A minibinder for an eL8/eL30/eS12/Gadd45 domain protein

An arginine, long and positively charged, sits near the end of the first helix of our target, a ribosomal protein eL8/eL30/eS12/Gadd45 domain-containing protein from an Acholeplasmataceae bacterium. What should a binder offer to a surface like this one?

The target sequence, possibly one domain of the protein: MRGVLGLIQRARKLTTGTDLVINGLQKQEVYLVLVSSDASKNTKKKITDKANYYGVNILEIDDYLLNQSIGKMNVKVCGITDEGFANLLVSKKGM

The starting design, a 92-residue minibinder: SESIIDFFQKNFDDESLYALLLFLYEHREELEKLGMSKKHIKELEELAKEAAKSGKPYDKEVVKKFRKFLKKLKKEGDAKALEAFINKLFDV

The two are predicted to dock like this:
């Protein structure tokens, strides 16, 4: 997970932050949502409801793993803006 | 079963393949430790140098050459090294 998220970020196919991810969902530019296990109950509900409304998958990810993978702190929500990378993440998590 | 190379060829656009090329180059020592031949490592380095000369955004000819390189890896048996490397990216 750490290395693959770093690759996605280098490819500029990753958006971070609840508001920007919701914006990307509305524009049909986000193909997968990752939510931190440490996100607040309200944040998880908000982003889950939005992802479901737009028919986009959502995966929960460990908070430390998420932030270390992208070289950030306190990111609670990110979106994958490339379908190929989104499918890769889903297929590998399904193993 | 479908190889990781088939997955990349089918599912990645040119920008994503370009990013993959540069990423593999940055991790070439790990690829060699996982079994990728020195021949293929050298070819990867040559493609990455060509990509660097083109600057940003991606160069269509470099991506086309990278697609051929991935096909060569599959044909010549180094796909396993690439698959092992990608699987390690998913480890915690």
């Amino acid at each position: 997970m750490r290395g693959v998220l770093g690759l996605i970020q280098r490819a500029r196919k990753l958006t971070t932050g609840t508001d920007l991810v919701i914006n990307g969902l509305q524009k049909q530019e986000v193909y997968l949502v990752l939510v931190s296990s440490d996100a607040s109950k309200n944040t998880k509900k908000k982003i889950t409801d939005k992802a479901n409304y737009y028919g986009v998958n959502i995966l929960e990810i460990d908070d430390y793993l998420l932030n270390q993978s992208i070289g950030k702190m306190n990111v609670k929500v990110c979106g994958i803006t490339d379908e190929g990378f989104a499918n890769l993440l889903v297929s590998k998590k399904g193993m | 079963s479908e190889s990781i190379i088939d997955f990349f060829q089918k599912n990645f656009d040119d920008e994503s393949l370009y990013a993959l090329l540069l990423f593999l180059y940055e991790h070439r020592e790990e690829l060699e430790k996982l079994g990728m031949s020195k021949k293929h490592i050298k070819e990867l380095e040559e493609l990455a140098k060509e990509a660097a000369k083109s600057g940003k955004p991606y160069d269509k000819e470099v991506v086309k050459k990278f697609r051929k390189f991935l096909k060569k890896l599959k044909k010549e048996g180094d796909a396993k090294a690439l698959e092992a490397f990608i699987n390690k990216l998913f480890d915690v």

All structures and effects here come from computed predictions of how the chains fit together, and none is measured. Each round makes one or more replacements in the template, the best binder so far. At the outset, the template has no reliably predicted position on the target, so we cannot yet say what its residues touch.

Round 1. We begin with asparagine in place of Asp91, in the binder's tail. Is this predicted to weaken or strengthen the association? Result: it does neither. Removing a negative charge here leaves the binder's position unresolved, and the template stands.

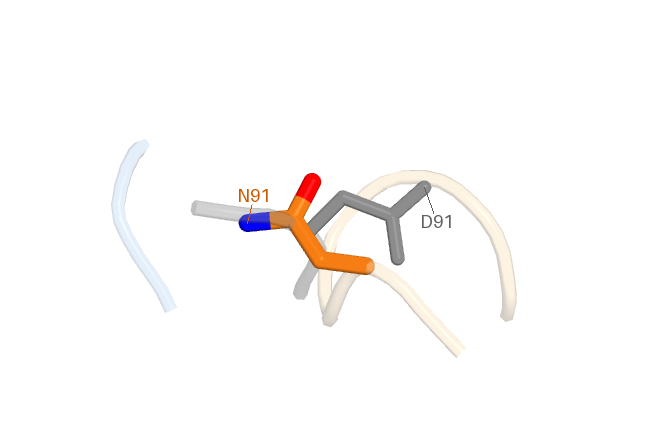
Asparagine in place of Asp91, with no target residue near enough to draw; close-ups show old side chains in gray, new ones in orange and target residues in blue. The close-ups each come from a single predicted structure, whose polar contacts are dashed; some don't hold up in repeat predictions, and the text doesn't count them.

Round 2. Take tryptophan in place of Phe12, in a loop, with phenylalanine in place of Leu20 and aspartate in place of Glu26, both in helix 2. None has known contacts. For predicted binding, is this an upgrade or a downgrade? Result: a downgrade. Two side chains grow and one shortens, but without a dependable model of the complex we cannot assign blame. The template stays.

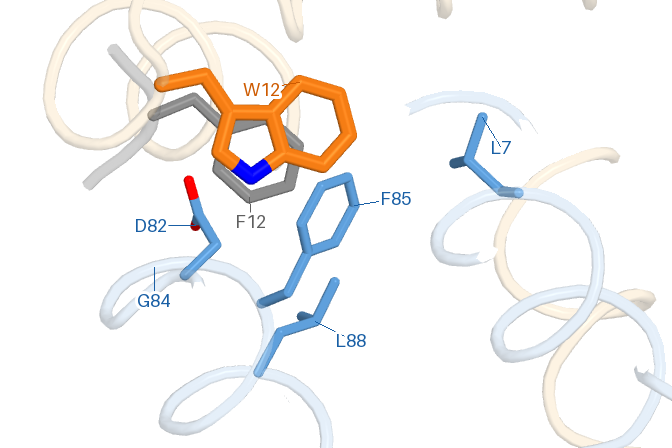
Tryptophan in place of Phe12, with target Leu7, Asp82, Gly84, Phe85 and Leu88.

Round 3. Now put serine in place of Ala19, a helix 2 residue whose partners are still unknown. Does the variant gain or lose predicted affinity? Result: neither; it is roughly conserved. The added hydroxyl does not settle the binder on the target, and we keep alanine.

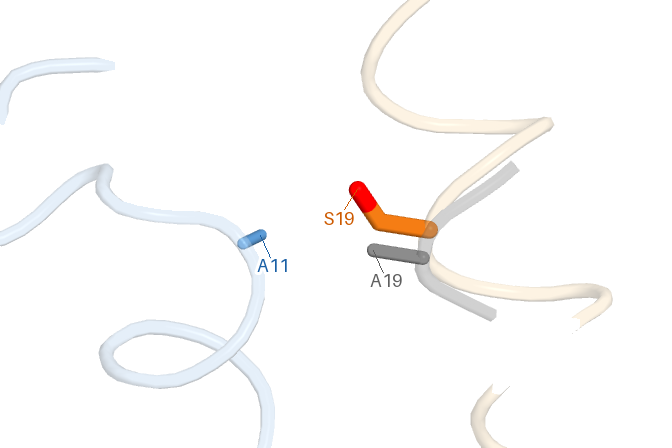
Serine in place of Ala19, with target Ala11.

Round 4. Consider isoleucine in place of Asn11 in helix 1, again with no established contacts. What is the predicted effect on binding? Result: negative. A polar amide gives way to a branched hydrocarbon, but the binder's placement remains too uncertain to explain the loss. Asparagine stays.

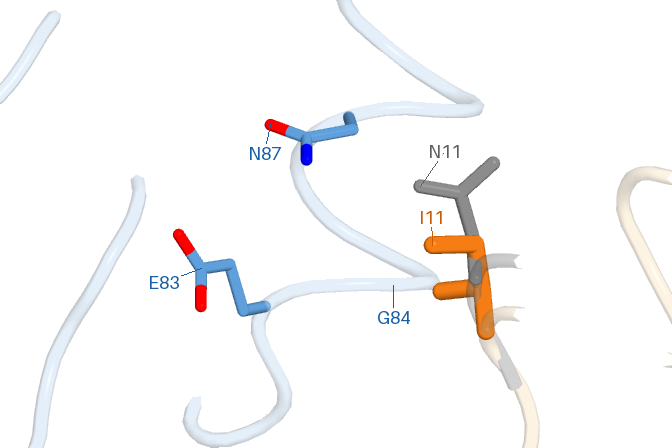
Isoleucine in place of Asn11, with target Glu83, Gly84 and Asn87.

Round 5. Try valine in place of Ile4, which shortens a helix 1 side chain that has no known partner yet. Should we expect a weaker or a stronger association? Result: about the same. The valine makes no consistent contact with the target, and the template is unchanged.

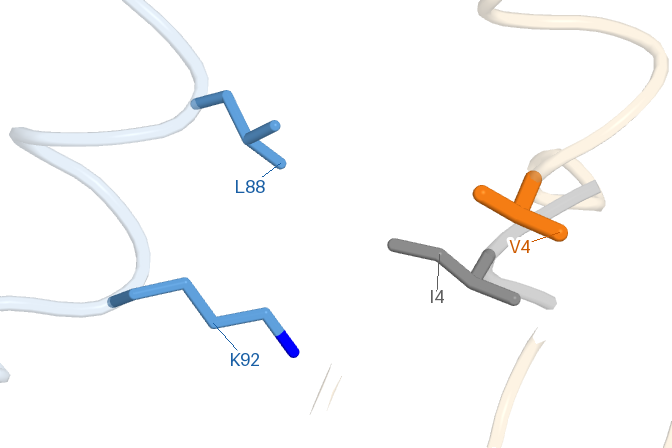
Valine in place of Ile4, with target Leu88 and Lys92.

Round 6. Put histidine in place of Phe8 in helix 1, with lysine in place of Leu20 and methionine in place of Phe23 in helix 2. Their contacts are undetermined. Is this a predicted upgrade or downgrade? Result: a downgrade. The binder still finds no definite position. Losing three large hydrophobic side chains might disturb its own fold, though that is conjecture. We discard all three replacements.

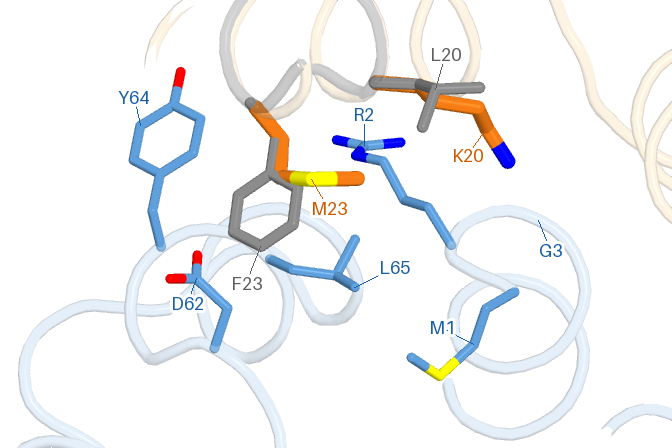
Methionine in place of Phe23 and lysine in place of Leu20, with the old binder laid onto the new pose and target Met1, Arg2, Gly3, Asp62, Tyr64 and Leu65 drawn.

Round 7. Take glutamate in place of Phe23 and aspartate in place of Glu29, both in helix 2, with aspartate in place of Asn87 in helix 5. None has an established partner. Is affinity expected to rise or fall? Result: it rises, and the binder now has a defined position. Glu23 lies against target Leu7 and forms a salt bridge with target Arg10, the arginine we began with. Asp87 pairs with target Lys92, while Asp29 has no lasting contact. Matching two positive charges plausibly anchors the binder, though this round cannot divide the credit. All three replacements enter the template.

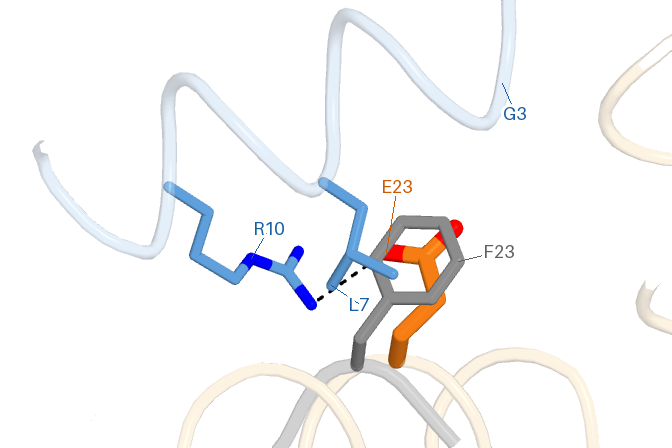
Glutamate in place of Phe23, with target Gly3, Leu7 and Arg10.

Round 8. In the template, the helix 2 residue Ala19 nestles against target Arg10 and Ala11. With glutamine in place of Ala19, what verdict describes the predicted effect? Result: negative. The binder loses its defined position. The space probably suits a small residue, which would fit the indifference to serine, although that was tested before the binder had settled. Alanine stays.

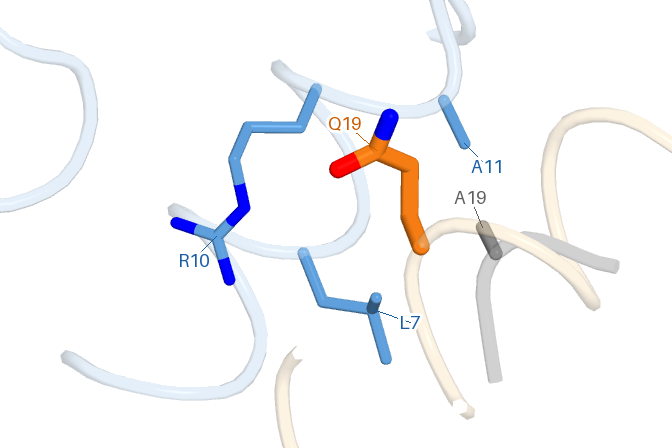
Glutamine in place of Ala19, with target Leu7, Arg10 and Ala11.

Round 9. Next comes arginine in place of Glu23, the helix 2 residue that touches target Leu7 and pairs with target Arg10. Does the modelled association weaken or strengthen? Result: it weakens, and the placement becomes uncertain again. The likely reason is that a positive charge now faces another positive charge where a salt bridge used to be. We keep glutamate.

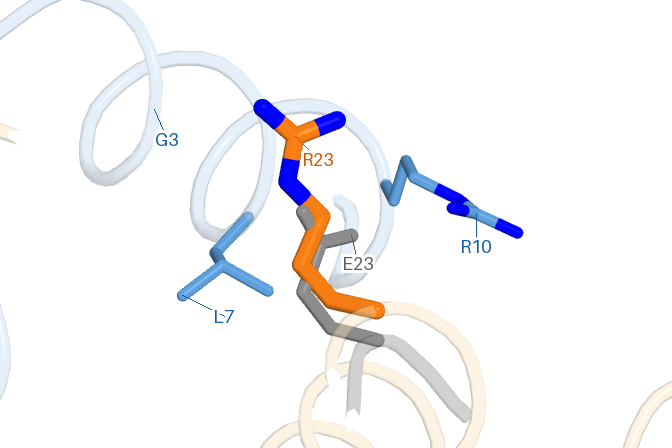
Arginine in place of Glu23, with target Gly3, Leu7 and Arg10.

Round 10. Combine serine in place of Asn11, proline in place of Ala19 and threonine in place of Leu20. In helix 1, Asn11 grazes target Asp82, Gly84 and Asn87. In helix 2, Ala19 meets target Arg10 and Ala11, and Leu20 brushes target Leu7. Upgrade or downgrade for predicted binding? Result: a large downgrade, with no reliable placement left. Proline cannot donate a backbone hydrogen bond and may distort helix 2, but the other replacements could contribute too. None is kept.

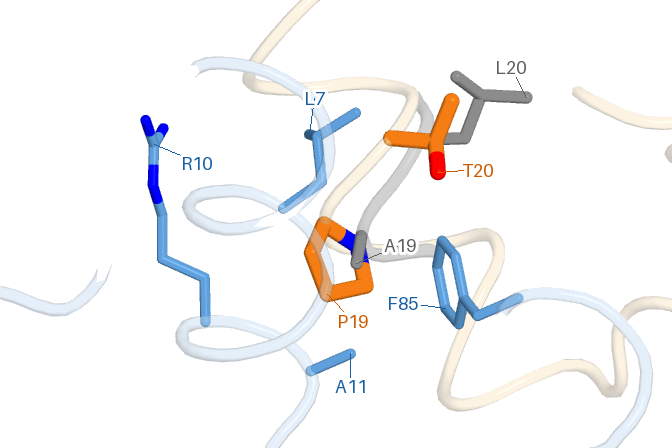
Proline in place of Ala19 and threonine in place of Leu20, with target Leu7, Arg10, Ala11 and Phe85.

Round 11. Consider tyrosine in place of Phe7, whose ring extends from helix 1 to rest on target Asn87 and Leu88. Does the variant gain or lose predicted affinity? Result: it gains a great deal. Tyr7 lies against target Gly84 and Leu88 and hydrogen bonds to their backbone. Elsewhere, binder Ile4 now meets target Leu88, and binder Glu15 meets target Ala11 and Arg12. The hydroxyl probably fixes the ring in place and helps seat the neighboring surface. Tyrosine joins the template.

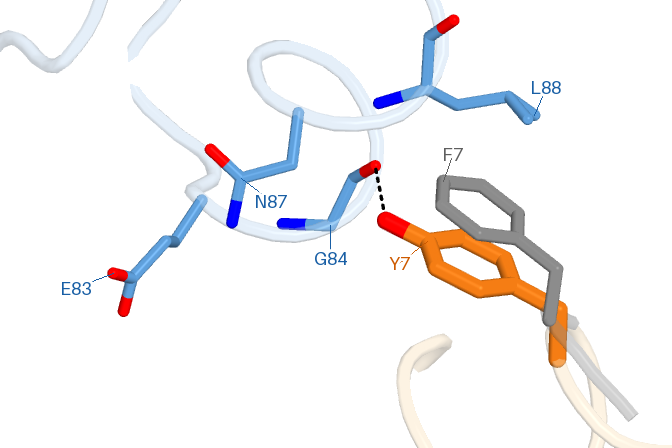
Tyrosine in place of Phe7, with target Glu83, Gly84, Asn87 and Leu88.

Round 12. Back in the tail, try serine in place of Asp91, which only skims target Met1. What is the computed effect on binding? Result: neutral. Serine has no persistent contact. Binder Leu22 gains a backbone hydrogen bond to target Arg10, and binder Val92 reaches target Leu65, without evident benefit. As with asparagine earlier, position 91 seems tolerant. The template stands.

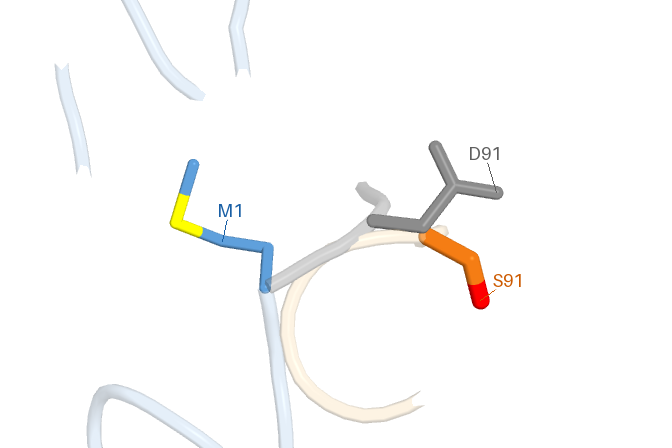
Serine in place of Asp91, with target Met1.

Round 13. Put asparagine in place of His27, a helix 2 residue with no regular target contact. Is the association predicted to weaken or strengthen? Result: neither. Asparagine makes no regular contact either, so this position presumably lies outside the interface. Histidine remains.

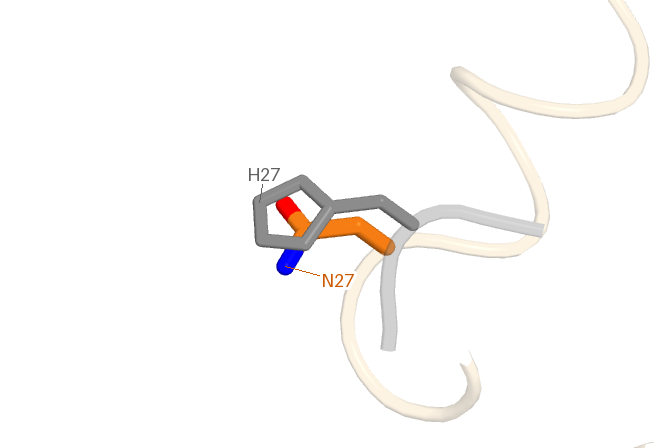
Asparagine in place of His27, with no target residue near enough to draw.

Round 14. Now try isoleucine in place of Leu89. This helix 5 leucine fits against target Gly3 and Val4, and its backbone hydrogen bonds to that of target Met1 and Val4. Do we expect an upgrade or a downgrade in binding? Result: a downgrade. Ile89 keeps only the Gly3 contact, although binder Leu22 gains its backbone bond to target Arg10. Isoleucine branches closer to the backbone than leucine and may fit this spot less well. Leucine stays.

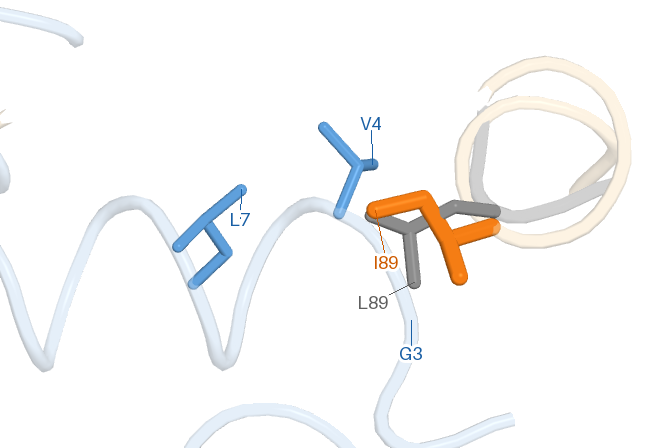
Isoleucine in place of Leu89, with target Gly3, Val4 and Leu7.

Round 15. Combine tyrosine in place of Ile4, isoleucine in place of Leu89 and serine in place of Asp91. The old residues respectively touch target Leu88, hold the target's Met1, Gly3 and Val4, and skim its Met1. Is predicted affinity gained or lost? Result: it is lost. Tyr4 touches target Leu88 and Lys92, hydrogen bonding to the lysine. Ile89 keeps both backbone bonds but no longer presses on target Val4. Ser91 and Leu22 add backbone bonds to target Met1 and Arg10, respectively. Isoleucine is the likeliest cause, having done harm alone. The template stays.

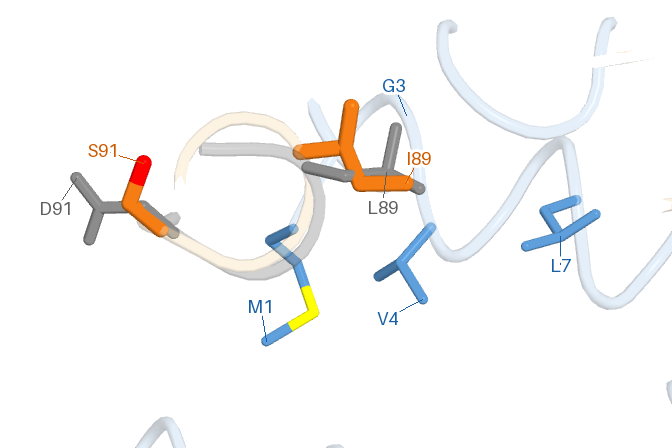
Isoleucine in place of Leu89 and serine in place of Asp91, with target Met1, Gly3, Val4 and Leu7.

Round 16. Take aspartate in place of Tyr58, a loop residue with no steady partner, again with isoleucine in place of Leu89 and serine in place of Asp91, which both lie by the start of the target chain. What is the predicted effect? Result: negative. Asp58 finds no partner, and Ser91 and Leu22 make the same backbone bonds as before. Ile89 retains all of leucine's contacts this time, so lost contacts cannot explain the outcome. All three isoleucine variants fare worse, which suggests a subtler preference for leucine's shape. Nothing is carried forward.

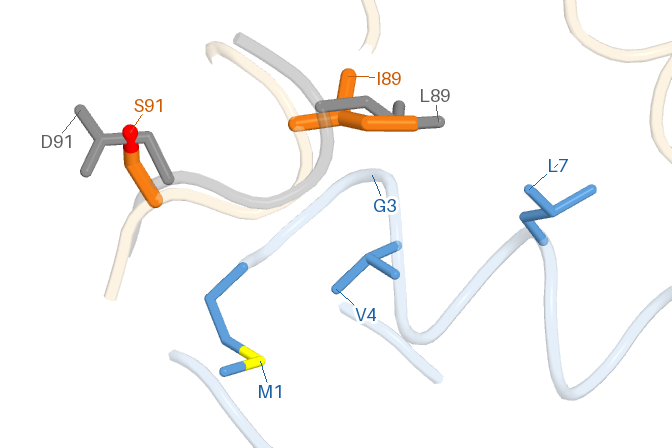
Isoleucine in place of Leu89 and serine in place of Asp91, with target Met1, Gly3, Val4 and Leu7.

Round 17. Try isoleucine in place of Glu23, the helix 2 partner of target Leu7 and Arg10. Does this weaken or strengthen the predicted association? Result: it weakens it. Ile23 touches both residues but cannot form the salt bridge. Together with the arginine variant, this suggests that the position needs negative charge as well as contact. Glutamate remains.

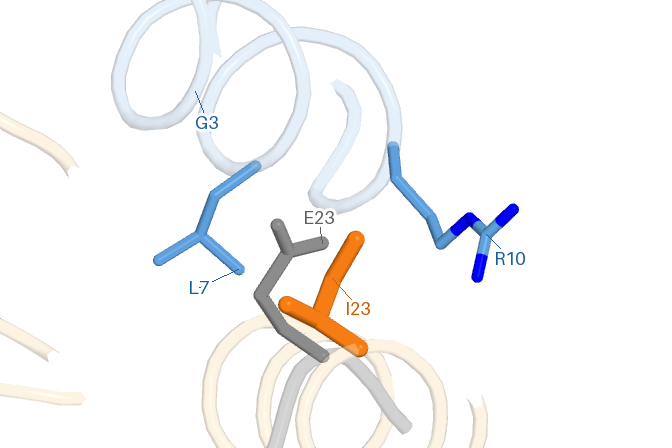
Isoleucine in place of Glu23, with target Gly3, Leu7 and Arg10.

Round 18. Consider tyrosine in place of Ile4 on its own, where helix 1 leans on target Leu88. For predicted binding, upgrade or downgrade? Result: neither; a sideways move. Tyr4 keeps the Leu88 contact and hydrogen bonds to target Lys92, and binder Leu22 again bonds to target Arg10. A bond to a flexible lysine may be worth little, since water competes for it. We keep isoleucine.

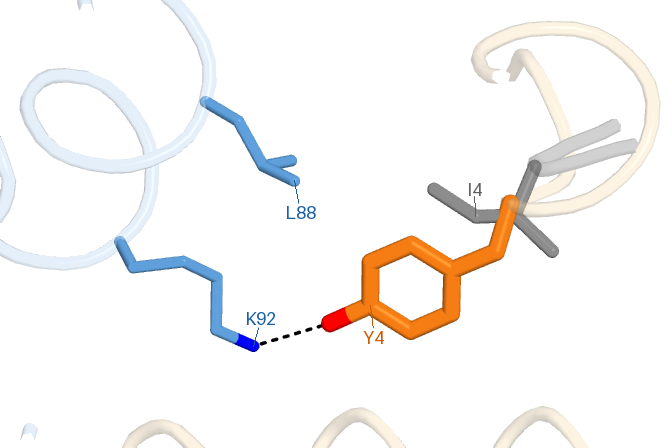
Tyrosine in place of Ile4, with target Leu88 and Lys92.

The best design is the template from round 11, carrying Tyr7, Glu23, Asp29 and Asp87. It is predicted to bind far better than the starting design, with a confidently modelled interface.

Its sequence: SESIIDYFQKNFDDESLYALLLELYEHRDELEKLGMSKKHIKELEELAKEAAKSGKPYDKEVVKKFRKFLKKLKKEGDAKALEAFIDKLFDV

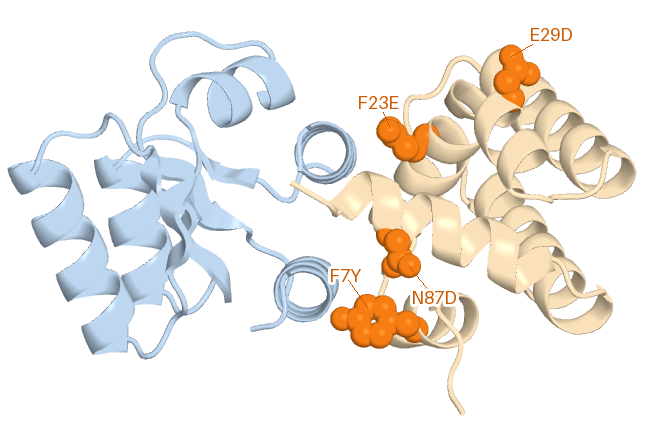
The whole final complex, with the target in pale blue, the binder in pale orange and the side chains that differ from the start as orange spheres.

So what does this target want? The predictions favor acidic side chains facing its basic ones. Binder Glu23 and Glu26 pair with target Arg10, Glu15 with target Arg12 and Lys13, Asp13 with target Lys13, and Asp87 with target Lys92. Only Glu23 is tested by single replacements, and Asp13 also lies near the like charge of target Asp82.

They also favor tyrosine at binder position 7, offering both a ring and a hydroxyl to target Gly84 and Leu88, a small residue at 19 against target Arg10 and Ala11, and leucine at 89 against target Gly3 and Val4. Around these, binder Phe12 and Ser16 cover target Phe85, Leu22 leans on target Arg10, Ile4 meets target Leu88, and Phe90 contacts target Val4, Leu88, Leu89 and Lys92.

In the binder, the predictions disfavor a positive or purely hydrophobic side chain at 23, glutamine and probably proline at 19, and isoleucine at 89. The single replacements tried at 4, 27 and 91 change little, even when they bring an extra hydrogen bond.